# Editing a nanobody against a DUF3006 family protein

Target, a DUF3006 family protein from Bacillaceae: MKGFLDRIENDRHAVIIVEEINQQFVIAKNHLPSGSQIHDWFELSEKDGDIINISLDRKTTEIQKNKTENLINRVRTKNKGSKFKKRG

Starting nanobody, numbered sequentially: QVQLVESGGGLVQAGGSLRLSCAASGILFEFFPMAWYRQDPGKQRALVARIKRNGRTDYDDSVKGRFTISRDNAKNTVHLQMNSLKPEDTAVYYCNADLGGLGESYWGQGTQVTVSS

Predicted complex (target, then binder):
Amino acid sequence: MKGFLDRIENDRHAVIIVEEINQQFVIAKNHLPSGSQIHDWFELSEKDGDIINISLDRKTTEIQKNKTENLINRVRTKNKGSKFKKRG
Amino acid sequence: QVQLVESGGGLVQAGGSLRLSCAASGILFEFFPMAWYRQDPGKQRALVARIKRNGRTDYDDSVKGRFTISRDNAKNTVHLQMNSLKPEDTAVYYCNADLGGLGESYWGQGTQVTVSS
């Protein structure tokens, strides 16, 4: 199943949201894959209500970034007087 | 930092009651299964009662019908109501917070329960 890193609490606990089952899960921060960032997407394995495996899903992460960027760029393109304003 | 602080232990006569409490800080309490373990001298800790995130409970057979575990997510506390106490219930009782899988496990310092005949 797929989920994303919502937040880190107490610098110890990673909260992961799995929208397809409308649930939140917690794992230890130090078990996040190396290079994980807030709003990154993951492939998850679950057993008996616990997350037992997690890996970065870079394809899904990029798709979500592209959807956001496409929305921002579409708004800019409707205002044809604006050019090369970078997202910052 | 994570802290689990037990209270409510003490000396009680057989047939009596005690209520153990555990106050948790530094965890997302509502996500953690909570448990009480006991430890006898020279032995490993043994599960007494567990309460899951959804409120479901599990008990060791020796305490069923006598002990009740409960949680209060608003106060970040878990309790063990211990009724009809027996001398065999004498032990150090530990509060435990345990997220399985890729979670973490935390322990309190323990509280002594002594049941005299």
């Amino acid at each position: 199943m797929k989920g994303f890193l919502d937040r880190i609490e107490n610098d110890r606990h990673a909260v992961i949201i799995v929208e397809e089952i409308n649930q939140q899960f917690v794992i230890a921060k130090n078990h996040l894959p190396s290079g994980s960032q807030i709003h990154d997407w993951f492939e998850l394995s679950e057993k008996d209500g616990d997350i037992i495996n997690i890996s970065l899903d870079r394809k899904t992460t990029e798709i979500q970034k592209n959807k956001t960027e496409n929305l921002i760029n579409r708004v800019r393109t409707k205002n044809k007087g604006s050019k090369f304003k970078k997202r910052g | 930092q994570v802290q689990l602080v037990e209270s409510g232990g003490g000396l009680v006569q057989a047939g009596g009651s005690l209520r153990l409490s555990c106050a948790a800080s530094g965890i997302l309490f509502e996500f953690f299964p909570m448990a009480w373990y006991r430890q006898d001298p020279g032995k490993q800790r043994a599960l007494v009662a567990r309460i899951k995130r959804n409120g479901r409970t599990d008990y060791d057979d020796s305490v069923k019908g006598r002990f009740t575990i409960s949680r209060d997510n608003a106060k970040n506390t878990v309790h063990l109501q211990m009724n009809s106490l027996k001398p065999e219930d004498t032990a150090v009782y530990y509060c435990n917070a345990d997220l399985g899988g890729l979670g973490e496990s935390y322990w309190g310092q323990g509280t002594q329960v002594t049941v005299s005949s």

Every structure and binding outcome described here is computed rather than measured.

## 1. F31->G

What happens when F31->G removes an aromatic side chain from the binder's CDR1?

Result: The predicted effect is negative, and the starting design remains the parent. F31 rests against target Q24 and V26, whereas the glycine mutant cannot be placed reliably. Losing that contact surface probably loosens the loop's hold.

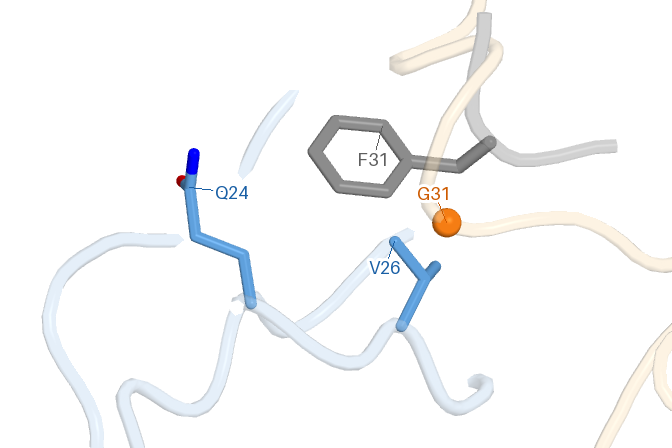
F31->G near target Q24 and V26, with the old side chain gray, the new residue orange and target residues blue. Only one of the repeated predictions is pictured each time, with dashes for its possible hydrogen bonds; the text goes by what most predictions agree on, which may be fewer bonds.

## 2. G100->P

How does the binder respond to G100->P in CDR3?

Result: The modelled interface deteriorates sharply. G100 only grazes target D50 and I51, yet with proline no dependable pose emerges. Proline restricts the backbone, so a change in loop shape is a plausible cause.

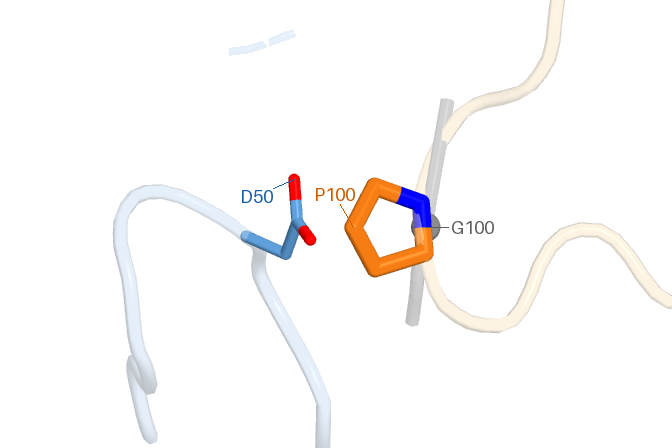
G100->P overlaid on the parent's pose, beside target D50.

## 3. L102->I

Does it matter when L102->I swaps a CDR3 leucine for its isomer?

Result: The edit is predicted to be strongly deleterious. L102 nestles among target I27, H31, I51, I52, N53 and I54, and its backbone hydrogen-bonds to target H31 and the backbones of A28 and I51. The mutant's placement is uncertain. Isoleucine branches closer to the backbone, which may spoil this fit.

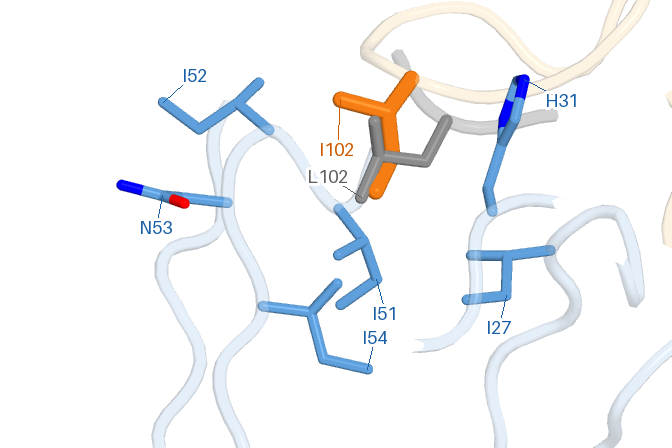
L102->I among target I27, H31 and I51 to I54.

## 4. D98->N

What follows when D98->N removes a negative charge from CDR3?

Result: The mutant is predicted to bind more tightly and becomes the parent. Neither residue touches the target consistently, so contacts do not explain the gain. An indirect effect on charge or loop conformation is possible.

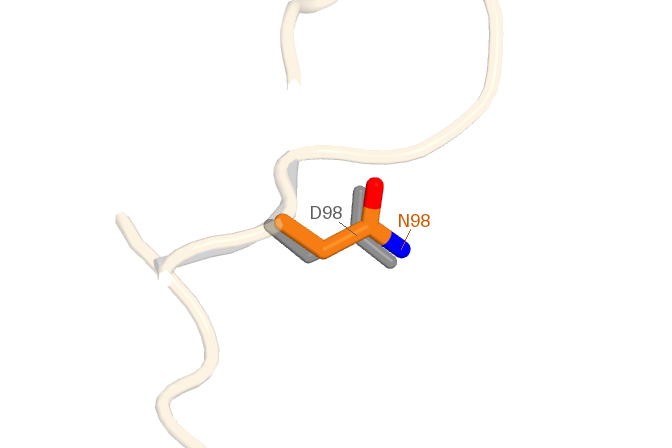
D98->N, with no target residue close enough to draw.

## 5. L99->F

How does the larger, aromatic side chain of L99->F fare in CDR3?

Result: It is computed to be highly unfavorable. L99 lies against target V26, while phenylalanine leaves the binding arrangement unresolved. The rigid ring may be too bulky for the space that leucine fills.

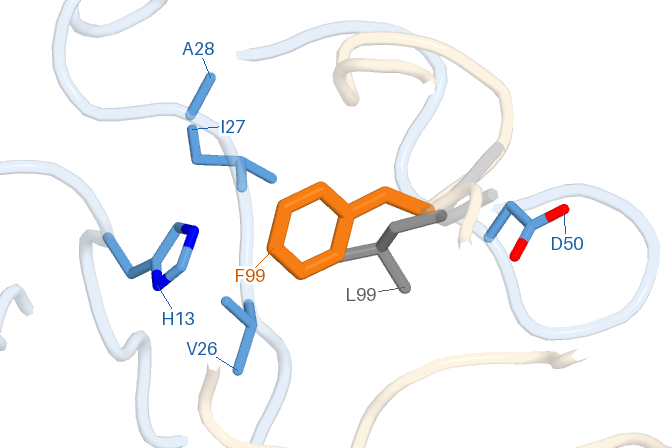
L99->F with target H13, V26, I27, A28 and D50.

## 6. F32->L

What does F32->L, trading a ring for an aliphatic group, do in CDR1?

Result: The mutant is predicted to bind far more weakly. F32 leans on target H13, and with leucine the model finds no convincing pose. A flat aromatic face probably suits the histidine ring in a way that hydrophobicity alone cannot replace.

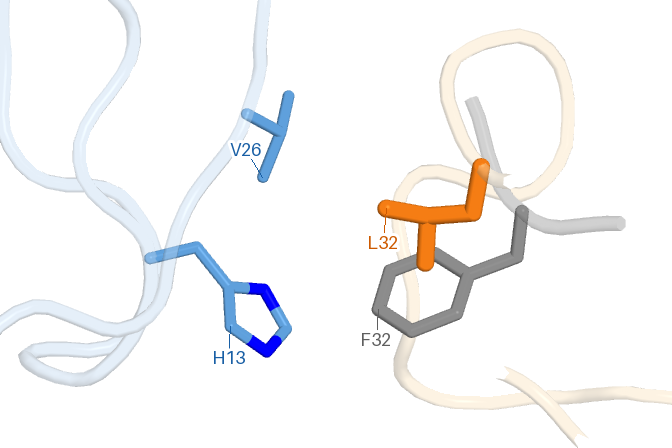
F32->L near target H13 and V26.

## 7. E104->D

What comes of shortening an acidic CDR3 side chain with E104->D?

Result: The modelled interface improves, and D104 joins N98 in the parent. E104 sits against target A28, whereas D104 contacts target H13 and hydrogen-bonds to it. The charge is unchanged, so the gain likely comes from where the shorter side chain holds its carboxylate.

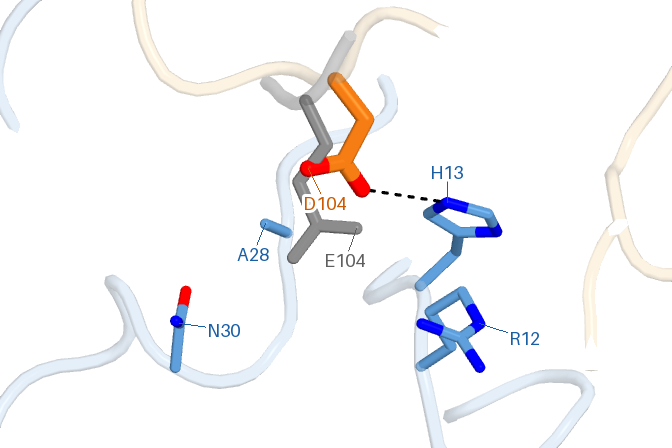
E104->D with target R12, H13, A28 and N30.

## 8. G103->A

What difference does the added methyl group of G103->A make in CDR3?

Result: The predicted effect is strongly negative. G103 just brushes target I27 and A28, and the alanine mutant has no trustworthy placement. The loop may need glycine's small size or backbone freedom to seat the neighboring L102.

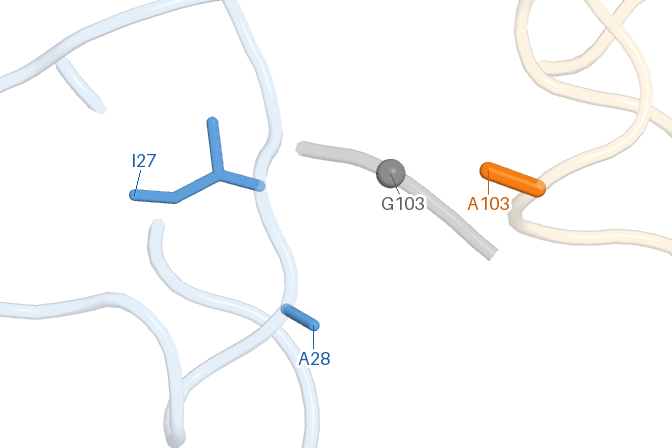
G103->A overlaid on the parent's pose, near target I27 and A28.

## 9. Y106->H

How does Y106->H, at the end of CDR3, affect the design?

Result: The edit is predicted to be beneficial and is carried forward with N98 and D104. Y106 hydrogen-bonds to target H13, while H106 instead lies against target R12. Binder D104 also gains contact with target A28, suggesting that the smaller ring lets this stretch settle more snugly.

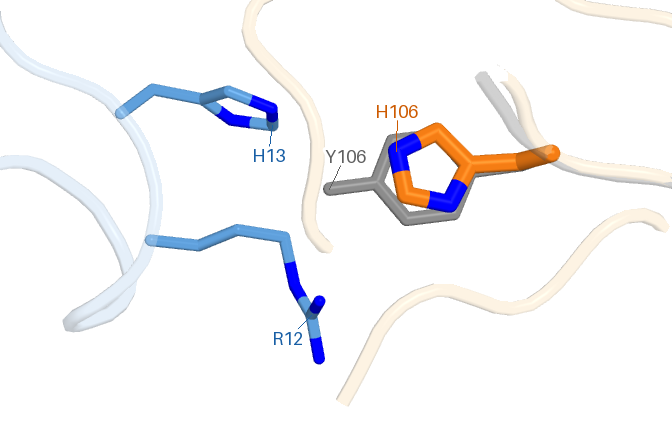
Y106->H near target R12 and H13, with the old binder overlaid on the new pose.

## 10. G100->P

What does G100->P do now that CDR3 carries N98, D104 and H106?

Result: It is computed to be unfavorable, though by a smaller margin than in mutant 2. Glycine's glancing contacts with target D50 and I51 give way to proline pressing on D50. That contact apparently does not repay the constraint on the backbone.

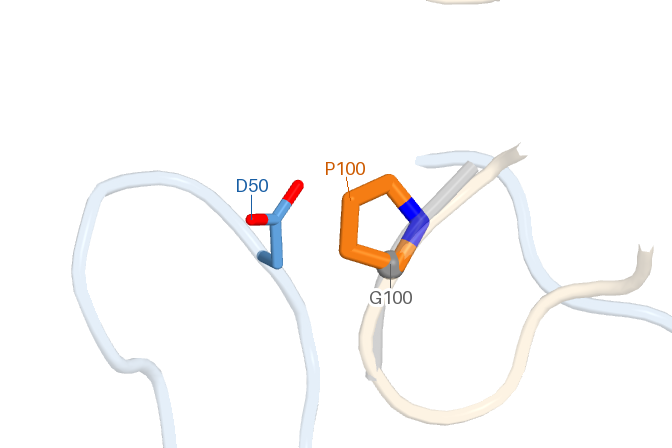
G100->P beside target D50.

## 11. L102->S

What happens when L102->S makes this CDR3 position small and polar?

Result: The modelled interface deteriorates severely. The parent's leucine fits among target I27, H31 and I51 to I54, with backbone hydrogen bonds to A28 and I51. Serine yields no reliable pose, probably because it leaves this largely nonpolar site unfilled.

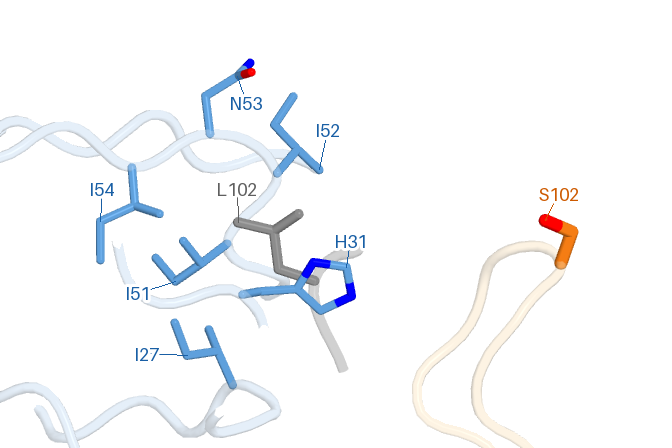
L102->S overlaid on the parent's pose, among target I27, H31 and I51 to I54.

## 12. D104->E

With H106 in the binder, how does the reversal D104->E fare?

Result: The mutant is predicted to bind more weakly, so D104 stays. E104 keeps the hydrogen bond to target H13 and the contacts with H13 and A28, and even adds a salt bridge to target R12. These contacts do not explain the loss, though ordering a longer side chain may carry a cost.

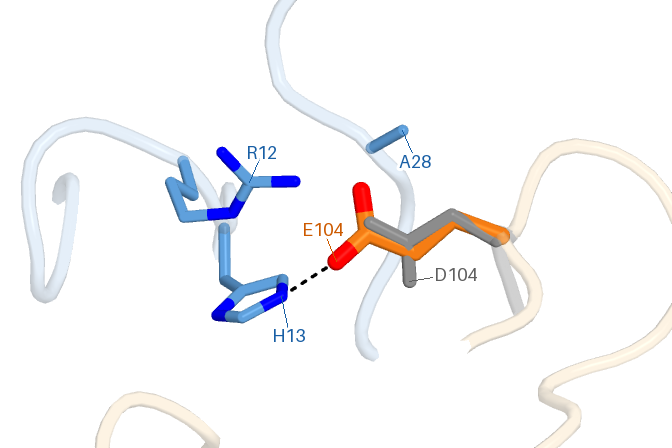
D104->E with target R12, H13 and A28.

## 13. L28->H

What is the effect of putting a polar ring into CDR1 with L28->H?

Result: The edit is predicted to be highly deleterious. L28 touches target E9 and V26. H28 keeps contact with E9 and hydrogen-bonds to it but loses V26, while binder L102 gains a backbone hydrogen bond to target H31. The new bonds seem a poor trade for leucine's nonpolar packing.

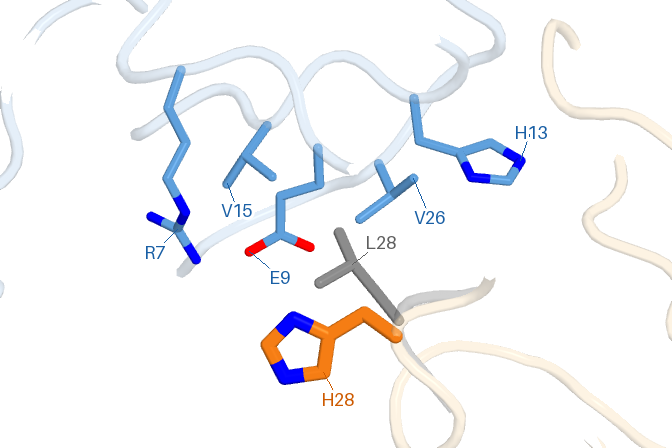
L28->H with target R7, E9, H13, V15 and V26.

## 14. F31->E

How does CDR1 take the negative charge introduced by F31->E?

Result: The edit is predicted to be roughly neutral, and the parent keeps F31. E31 still touches target V26 and replaces the ring's packing against target Q24 with a hydrogen bond. In CDR2, binder R53 gains a salt bridge to target D50. Together these may offset the missing ring.

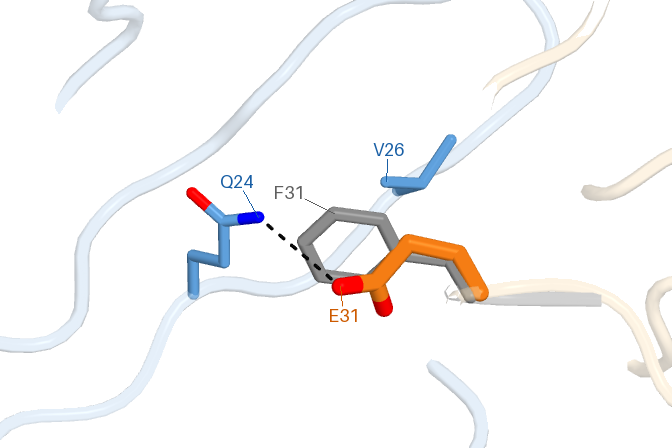
F31->E near target Q24 and V26.

## 15. G26->E

What follows when G26->E adds a side chain at the start of CDR1?

Result: The modelled interface deteriorates. The G26 backbone hydrogen-bonds to target N10, whereas E26 only skims N10 and H13. Binder L28 gains contacts with target H13 and V15, but binder V2 loses target R12 and binder I27 loses target H13. This pattern suggests that the surrounding segment shifts.

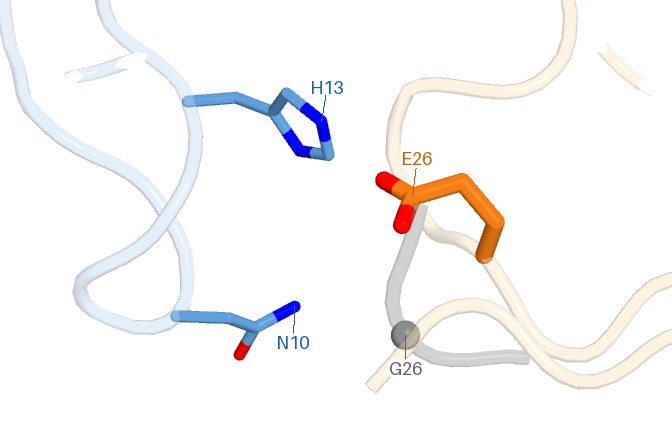
G26->E near target N10 and H13.

## 16. G100->A

How does G100->A, a milder backbone restriction than proline, fare in CDR3?

Result: The predicted effect is negative. A100 rests on target D50, where glycine only lightly meets D50 and I51. Since alanine and proline both add contact without helping, glycine's flexibility or compactness probably matters more.

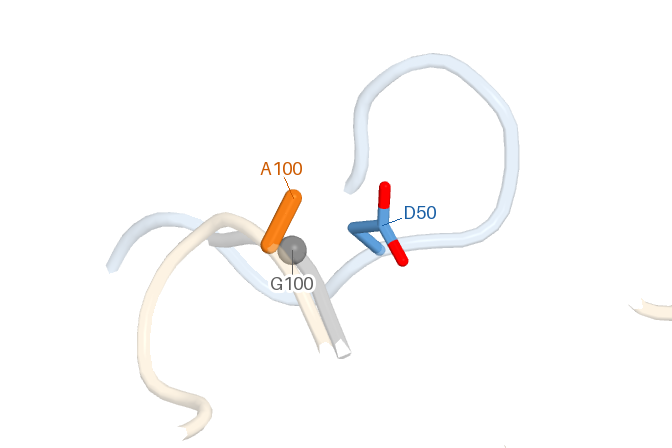
G100->A beside target D50.

## 17. L102->K

What does the long, positively charged side chain of L102->K do in CDR3?

Result: The mutant is predicted to bind much more weakly. Leucine's packing among target I27, H31 and I51 to I54, along with its backbone pairing, gives way to an uncertain pose. Burying a charge is costly, and with isoleucine and serine also disfavored, the site appears to select both shape and nonpolar character.

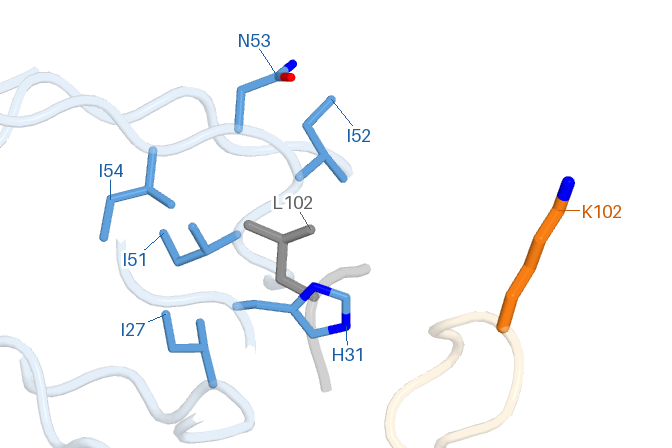
L102->K overlaid on the parent's pose, among target I27, H31 and I51 to I54.

## 18. F31->T

What happens when F31->T places a short, branched residue in CDR1?

Result: The edit is computed to be unfavorable. T31 keeps contact with target V26 but loses Q24, and binder V2 and L28 lose target R12 and E9, respectively. New backbone hydrogen bonds from binder Q1 and L102 to target N10 and H31 do not compensate, nor does a salt bridge from binder D104 to target R12. Taken with glycine and glutamate, this suggests that reaching Q24 matters.

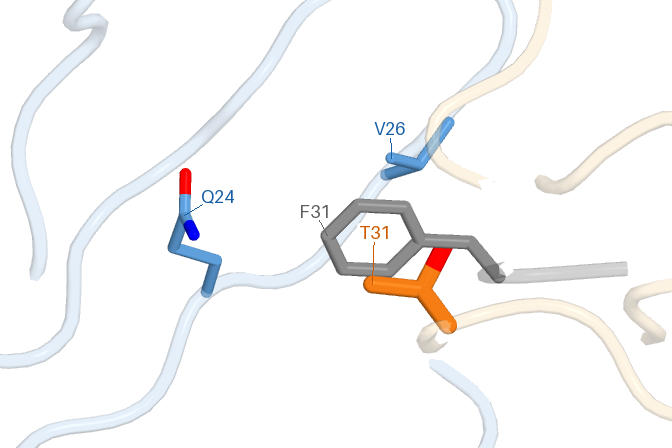
F31->T near target Q24 and V26.

## 19. G101->V

How does CDR3 respond to the added bulk of G101->V?

Result: The modelled interface deteriorates greatly. G101 grazes target D50, I51 and I52, while V101 only brushes target H31 and I52. Binder L102 loses its backbone hydrogen bond to target I51, so valine probably distorts the loop next to its anchor.

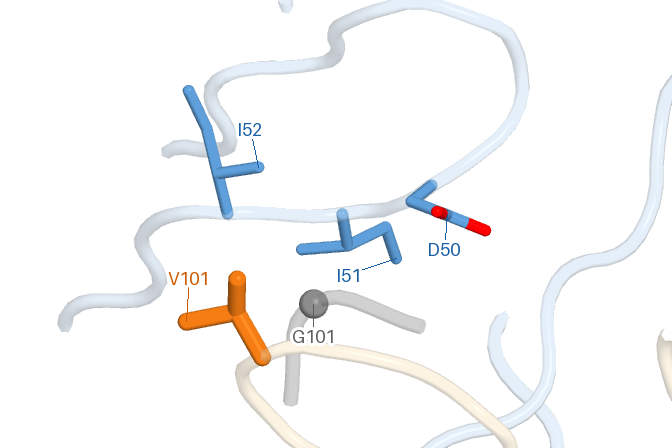
G101->V with target D50, I51 and I52.

## The final design and what the target wants

The best design is mutant 9, which carries D98->N/E104->D/Y106->H. It is predicted to bind far more tightly than the starting nanobody, and its interface is modelled with confidence.

Final sequence: QVQLVESGGGLVQAGGSLRLSCAASGILFEFFPMAWYRQDPGKQRALVARIKRNGRTDYDDSVKGRFTISRDNAKNTVHLQMNSLKPEDTAVYYCNANLGGLGDSHWGQGTQVTVSS

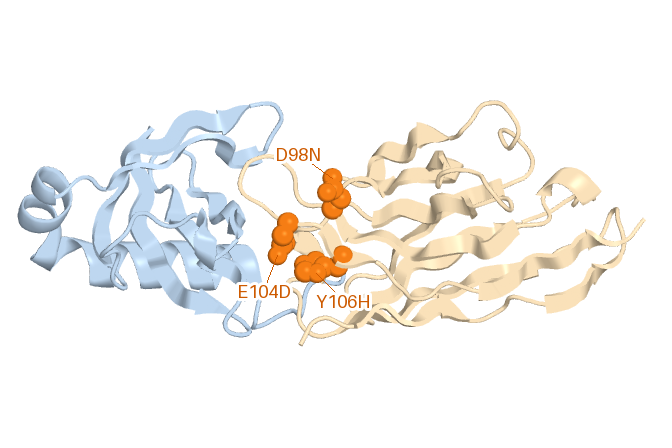
The final complex, with the target pale blue, the binder pale orange and the side chains that differ from the start as orange spheres.

The predictions favor a CDR3 anchored by leucine at 102, its side chain among target I27, H31 and I51 to I54 and its backbone paired with target A28 and I51. Around it they favor glycines at binder positions 100, 101 and 103, and leucine at 99 against target V26. They also prefer neutral N98, the short acid D104 bonded to target H13, and H106 against target R12.

In CDR1, the predictions favor G26 with its backbone bonded to target N10, nonpolar L28 against target E9 and V26, and aromatic F32 against target H13. Binder position 31 accepts phenylalanine or glutamate, both of which reach target Q24 and V26.

The models argue against replacing L102, enlarging L99, adding side chains to these loop glycines, or giving up the nonpolar packing of L28 for a hydrogen bond.